# Mutating a minibinder against Rhodococcus DNA-invertase hin

The target was DNA-invertase hin from Rhodococcus.

Target sequence: MIRMLGYARITSPDRSRLALQHDALAAVGCERIFTDTTPAPGTPQPQLETVLAALEPKDLLVVWSLDRLAHSLTHLLRTATRITDAGAGLWSITEDLNTADPDTGKQIVKLFNELRLCQRAFTRENTLAGLAEARRHGRVRGRPPALTDTAVAQARTMKAHGATVTQIAKVLGVARSTVNRHLA

Starting minibinder: MSPRTRRKLFRTARKLVRLFFRDNGDPSEAAARFYDVIKSQNLPPEFKELMIEALLDFVANDFDDDDFDDD

The two are predicted to dock like this:
């Protein structure tokens, strides 16, 4: 029998908003439900800490949605690592995400790990390159800039992956006409 | 991987991308740089493609600015 511990989070002390989360967590069989009220970003989550410390191998931490567990990707990935290190699983009901699922769980954990590596690389590159280079290129907002050779290469690769002109334009922060001019 | 498993991973990746942009403010500048990071990492090809699809899907549906903390 799998021990399921529920975690709920609300942004208002009005307990009526809590009922949906508690009802869902109780319906799936959570033995206990831990609840935090976090009215502002960065508010401590002491009940999350309590439930994470209580996790034992093969436990399942259950939340209504990932937004209840974490307020950012960084926070989610750190929390997921703590759950995995405890030998426990994470089940988020609305996303139908369950790291203990025998069919998909290993792939979900692998996705978390790969995204963690991408986020670390993104942060490192943002620090080293963006301070000098972005100042010169990122300020041209009143008219369509010509695509750099690097951006043309990105656009061609995205198109080869099946991206539409609209998607490419949004990723590159340019008009669709600019993308069309350079992909012809 | 099975089509059912791929669909679950894609839904998960979409949520993770949404949370990523909650950290990074201006999605138009961050999206191109995150795309480059995904392309440059030594990732399994199926995960690389999955994450690129999730990023493009997020950008196509317009970034939602009310994601900071919703009930």

All structures and binding changes here came from computational predictions, and none was measured.

## Design 1: F47E

Phe47, in the binder's third helix, lay against target Lys110, Leu111 and Glu114. F47E versus the starting design: predicted weaker. The glutamate kept Leu111 but put its negative charge near Glu114, so repulsion and lost aromatic packing probably both hurt. The starting design remained the current lead.

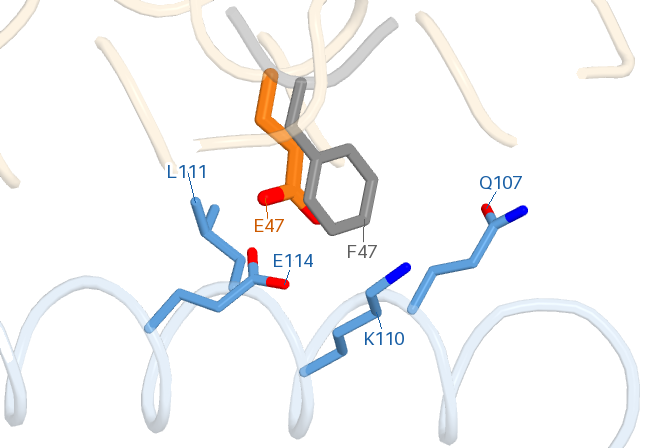
F47E beside target Lys110, Leu111 and Glu114, with the old side chain gray, the new one orange and target residues blue. Only one of the repeated predictions is pictured each time, with dashes for its possible hydrogen bonds; some don't hold up in repeat predictions, and the text doesn't count them.

## Design 2: Y35R

Tyr35, in the binder's second helix, rested on target Met158. In silico, the Y35R variant's affinity declined relative to the current lead. Arginine left Met158 and hydrogen-bonded to target Gln154, while binder Asp36 lost its own bond to that residue. Trading one hydrogen bond for another apparently did not repay the lost packing.

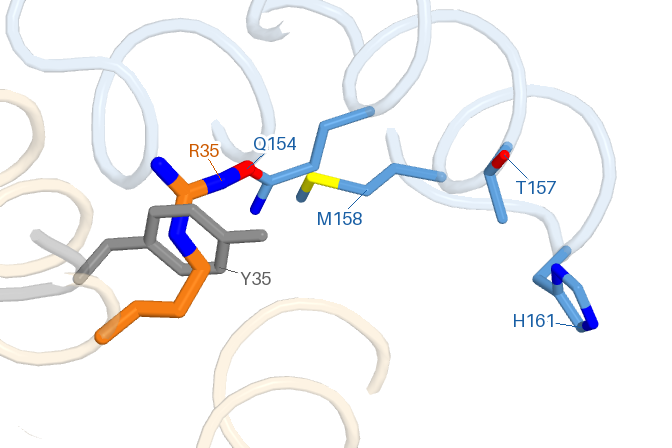
Y35R with target Gln154, Thr157, Met158 and His161.

## Design 3: L50F

Binder Leu50, in helix 3, touched target Leu111. So, L50F versus the current lead: the variant was predicted to bind far more weakly. It could not be placed reliably on the target, leaving no contacts to interpret. The ring may have been too bulky for the space that leucine filled.

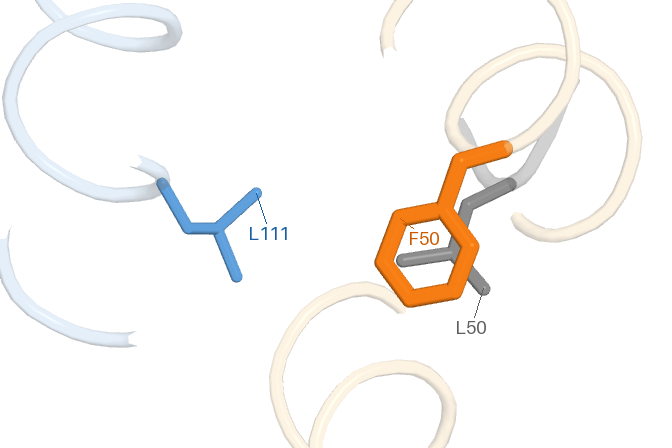
L50F with target Leu111.

## Design 4: R33Q

Binder Arg33, in helix 2, leaned on target Phe122 and Asn126, hydrogen-bonding to Asn126 and the Glu125 backbone. What happened to predicted binding with R33Q was that it went up, making this the current lead. Glutamine bonded to the Phe122 backbone instead, and binder Leu19 picked up target Leu76. A shorter, neutral side chain may have let the helices settle better while still satisfying a backbone polar group.

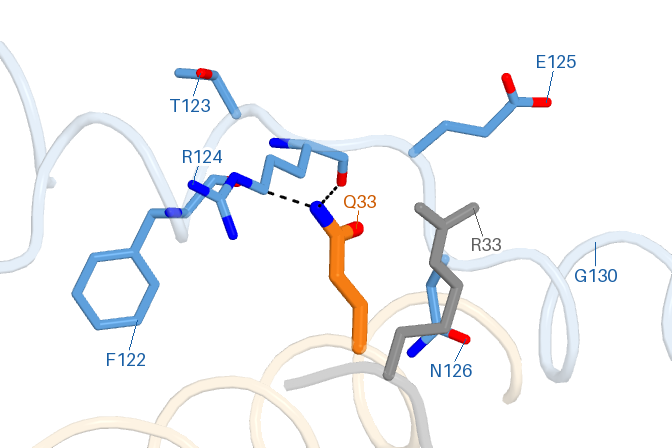
R33Q with target Phe122, Glu125 and Asn126.

## Design 5: Y35F

In the current lead, binder Tyr35 contacted target Gln154, Thr157 and Met158. Y35F, which removed only the hydroxyl, versus that lead: weaker in the prediction. Phenylalanine kept the same partners, although binder Leu43 lost target Cys118 elsewhere. The local contacts did not explain the drop.

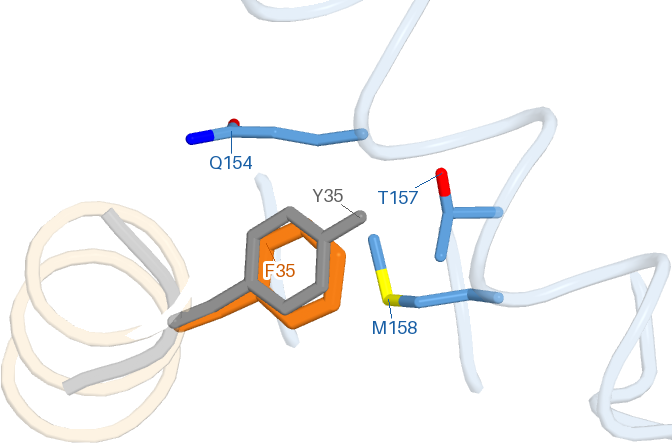
Y35F with target Gln154, Thr157 and Met158.

## Design 6: T5Y

Thr5, early in the binder's first helix, sat against target Thr104 and Gln107. The T5Y variant's computed affinity fell far below that of the current lead. Tyrosine kept both neighbors and added a hydrogen bond to the target Asp103 backbone, but binder Ile52 and Val59 lost target His161 and Gln167, respectively. Accommodating the large ring perhaps disturbed the fit elsewhere.

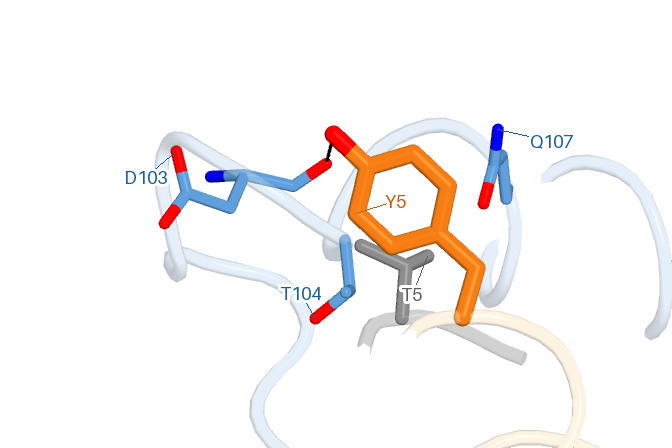
T5Y with target Asp103, Thr104 and Gln107.

## Design 7: L9A

One turn along, binder Leu9 met target Gln107 and Ile108. Set against the current lead, L9A was expected to bind much more weakly. Alanine held no lasting contact and the binder shifted. Despite some new contacts, binder Arg11 lost its salt bridge to target Asp96, and binder Leu16 and Phe20 lost target Leu73 and Phe122. Leucine's bulk probably helped hold the whole helix in position.

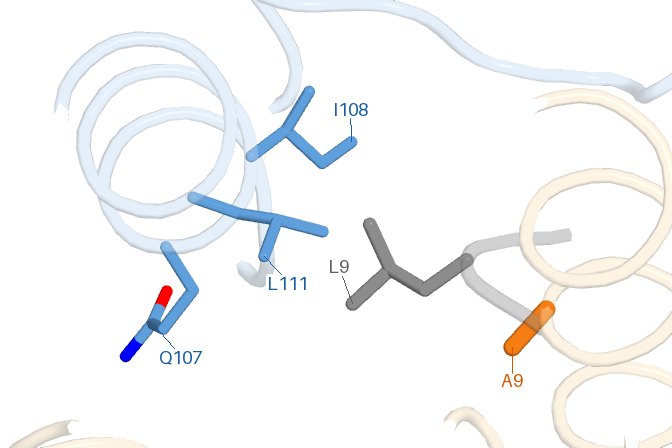
L9A with target Gln107, Ile108 and Leu111.

## Design 8: L56S

Binder Leu56, in helix 3, touched target Ala163, and its backbone hydrogen-bonded to target Gln167. With L56S, modelled binding stayed about where it was, and the current lead was kept. Serine found no consistent partner, which suggested that the leucine's contacts had contributed little.

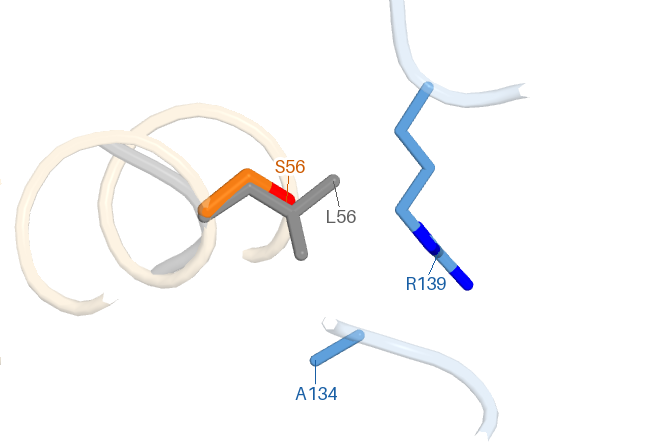
L56S with target Ala134 and Arg139, with the old binder laid onto the new pose.

## Design 9: F47Y

Binder Phe47 still lay across target Lys110, Leu111 and Glu114. F47Y versus the current lead: predicted roughly equivalent, so it was not carried forward. Tyrosine preserved that packing and added a hydrogen bond to target Gln107. Taken with F47E, this suggested that the ring did the useful work. A new hydrogen bond often gains little because it replaces bonds to water.

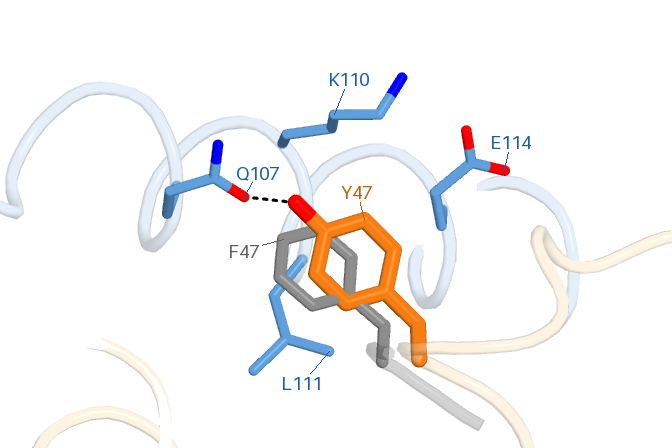
F47Y with target Gln107, Lys110, Leu111 and Glu114.

## Design 10: D36P

Binder Asp36, within helix 2, hydrogen-bonded to target Gln154. In silico, the D36P variant's affinity dropped steeply relative to the current lead. Proline sat against target Thr157 and His161, while binder Tyr35 lost Gln154 and binder Leu19 lost target Ser72 and Leu76. Proline lacks the backbone NH that a helix needs, so distortion of helix 2 was a likely cause.

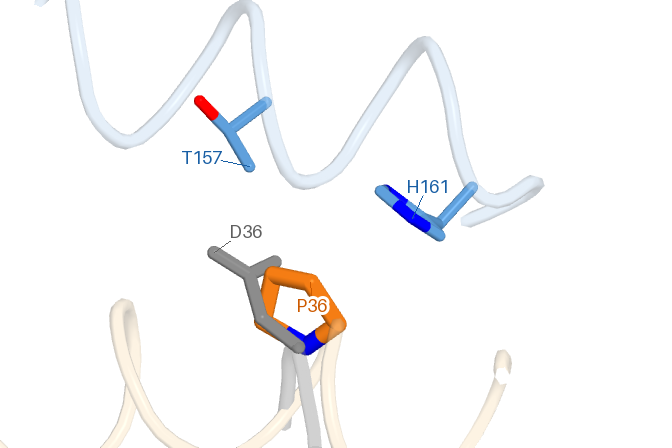
D36P with target Thr157 and His161, with the old binder overlaid on the new pose.

## Design 11: T12I

Binder Thr12, midway along helix 1, touched target Leu97 and Phe112. So, T12I versus the current lead: the variant was predicted to bind tighter, and it took over, carrying R33Q too. Isoleucine nestled against target Leu97 and Ile108. It branches like threonine but has no hydroxyl, which probably suited these hydrophobic neighbors better.

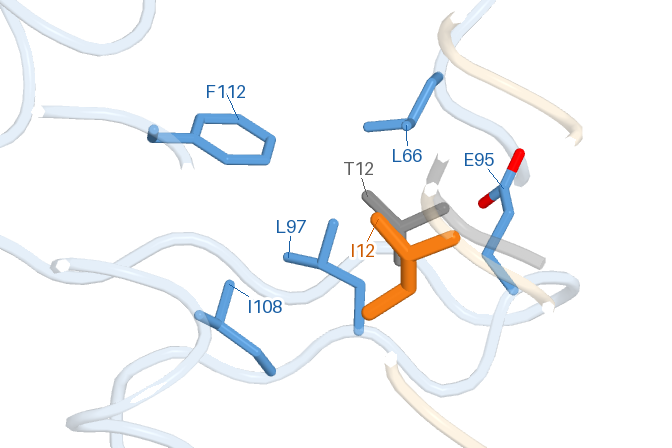
T12I with target Leu97, Ile108 and Phe112.

## Design 12: L16F

Binder Leu16, on the same helix face, contacted target Leu73 and Phe112. What L16F did to predicted binding was bring it below the current lead's. The ring kept those partners and also reached target Leu66, Leu76, Leu111 and Leu115. Meanwhile, binder Arg4 lost its salt bridge to target Asp103, and binder Asp36 came near the like-charged target Glu125. The added contacts may have reflected crowding more than a good fit.

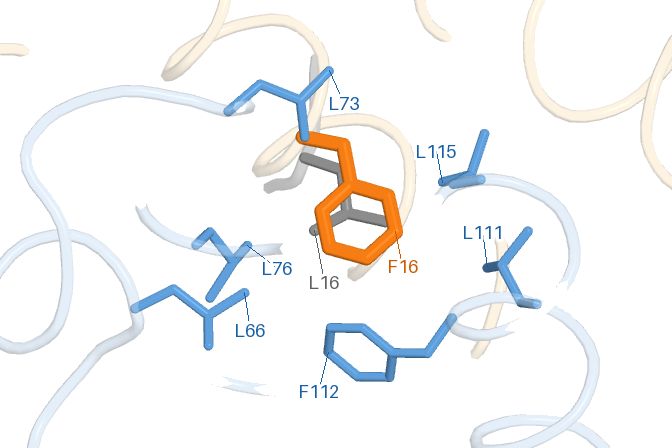
L16F among target Leu66, Leu73, Leu76, Leu111, Phe112 and Leu115.

## Design 13: D36N

In the current lead, binder Asp36 only grazed target Leu131. D36N versus that lead: about equal in the prediction, so aspartate stayed. Asparagine rested on target Gln154 and hydrogen-bonded to it. Alongside D36P, this suggested that an intact helix mattered more here than the charge or that bond.

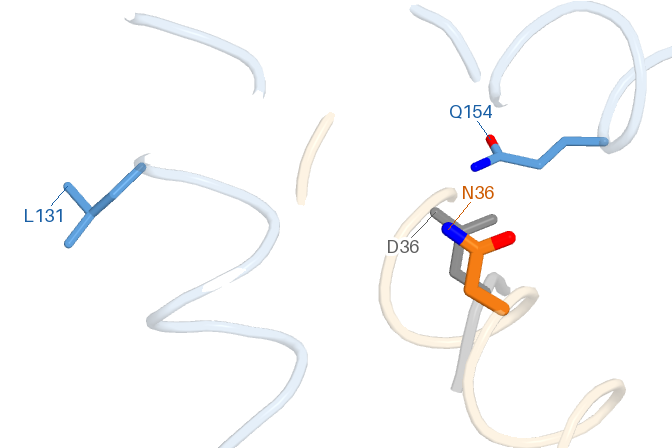
D36N with target Leu131 and Gln154.

## Design 14: D69E

Asp69, in the binder's acidic tail, formed a salt bridge with target Arg68 while sitting near the negative target Asp67. The D69E variant's computed affinity was on par with the current lead, which was retained. Glutamate lost the bridge, made a backbone hydrogen bond to target Arg17 and stayed near Asp67. The exchange may simply have evened out in a flexible tail.

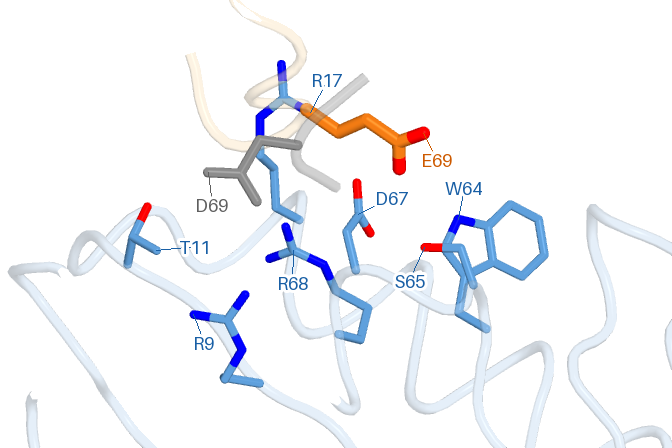
D69E with target Arg17, Asp67 and Arg68.

## Design 15: D70E

Next in the tail, binder Asp70 only brushed target Ile10, Arg17 and Arg68. So, D70E versus the current lead: they were predicted to bind about the same, and the mutation was dropped. Glutamate lay against Arg68, while binder Lys8 lost its salt bridge to target Asp101. With the charge preserved, extra length seemed to matter little at this loosely engaged position.

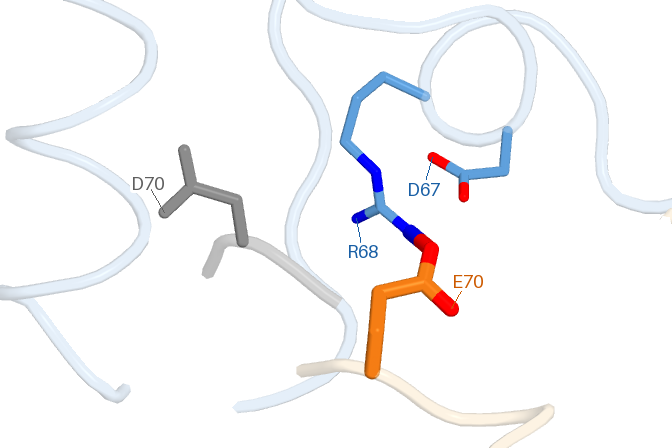
D70E with target Asp67 and Arg68, with the old binder superimposed on the new pose.

## Design 16: Y35F

Y35F came up again, now with T12I present and binder Tyr35 touching target Gln154, Met158 and Val171. Predicted binding essentially stayed put, and the current lead kept its tyrosine. Phenylalanine contacted target Gln154, Thr157 and Met158, just as in design 5, where it had fared worse. The cost of removing the hydroxyl may have depended on the background, though the contacts did not show why.

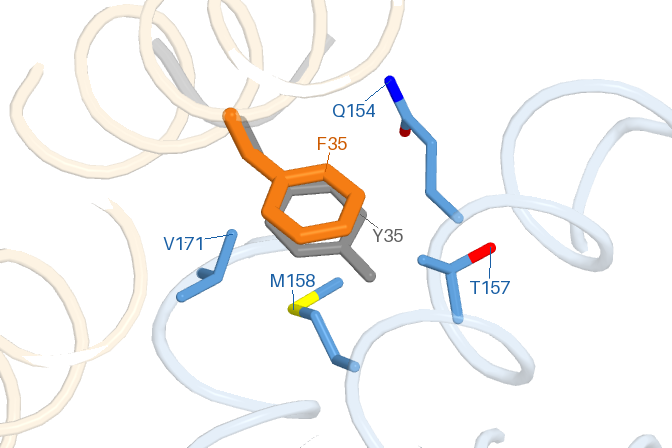
Y35F with target Gln154, Thr157, Met158 and Val171.

## Design 17: F20V

Binder Phe20, late in helix 1, spanned target Leu73 and Phe122. F20V versus the current lead: computed to be weaker. Valine held Leu73 but no longer reached Phe122, and binder Arg4 and Lys8 lost their bridges to target Asp103 and Asp101. It was probably too short to link both hydrophobic surfaces.

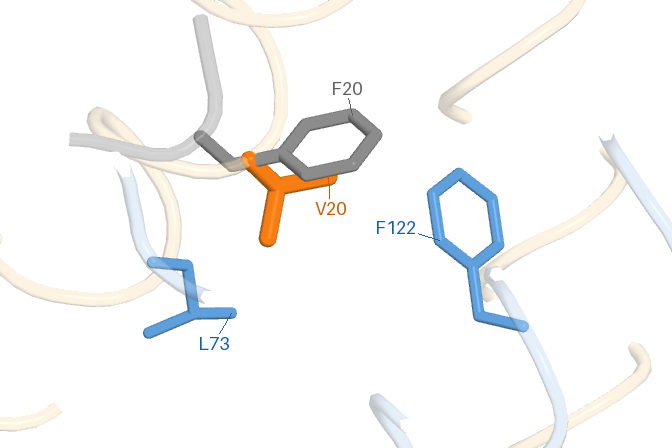
F20V with target Leu73 and Phe122.

## Design 18: V37D

Binder Val37, in helix 2, sat on target Ala121 and Phe122. In silico, the V37D variant's affinity declined relative to the current lead. Aspartate kept only Ala121. Pressing a carboxylate against a nonpolar patch likely cost hydration as well as the Phe122 packing.

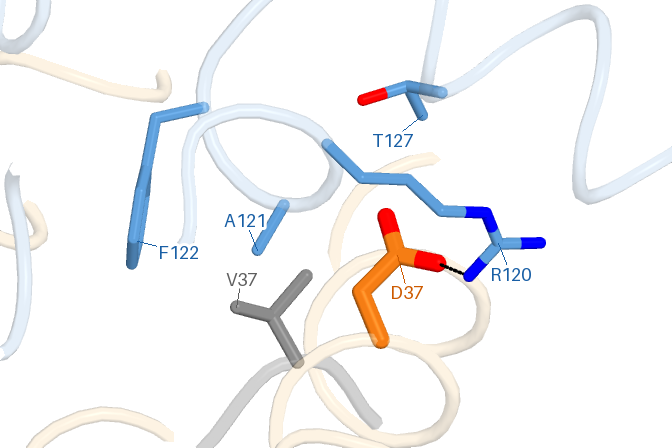
V37D with target Arg120, Ala121, Phe122 and Thr127.

## The final design and what the target wants

The best design overall was design 11, carrying R33Q and T12I. It was predicted to bind far better than the start, with a confidently modelled interface.

Final sequence: MSPRTRRKLFRIARKLVRLFFRDNGDPSEAAAQFYDVIKSQNLPPEFKELMIEALLDFVANDFDDDDFDDD

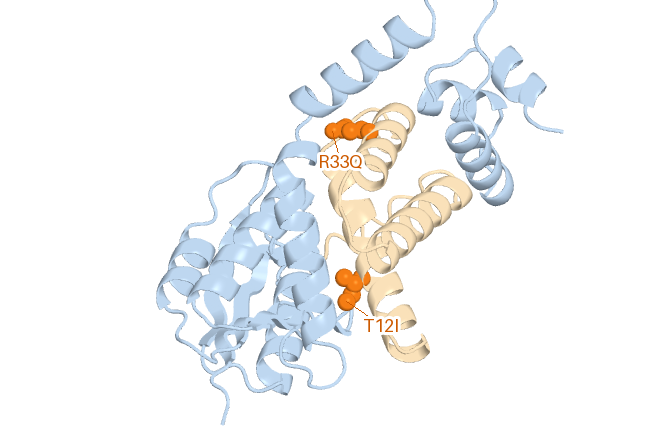
The final complex, with the target pale blue, the binder pale orange and the T12I and R33Q side chains as orange spheres.

The predictions favored a well-fitted hydrophobic face on binder helix 1. Leu9 and Ile12 covered the region around target Ile108 and Leu97, Leu16 met target Leu73 and Phe112, and Phe20 reached target Phe122. Size mattered in both directions: shrinking binder position 9 or 20 hurt, as did aromatic rings at 5 and 16, or at 50 in helix 3.

On binder helix 2, they favored neutral Gln33 and nonpolar Val37 beside target Phe122, plus an aromatic residue at 35 against target Met158, with tyrosine the safer choice. Binder position 47 did best with an aromatic ring over target Lys110, Leu111 and Glu114. The changes to avoid were acids at binder positions 37 and 47, arginine at 35 and proline at 36.

Around that core, binder Arg4, Lys8 and Lys15 paired with target acids, and the acidic tail paired with target Arg68, although no mutation tested removing those charges. Glutamate at binder position 69 or 70, serine at 56 and asparagine at 36 were tolerated without predicted gain. Overall, the predictions favored side chains of suitable size and polarity on intact helices over ones that merely added contacts.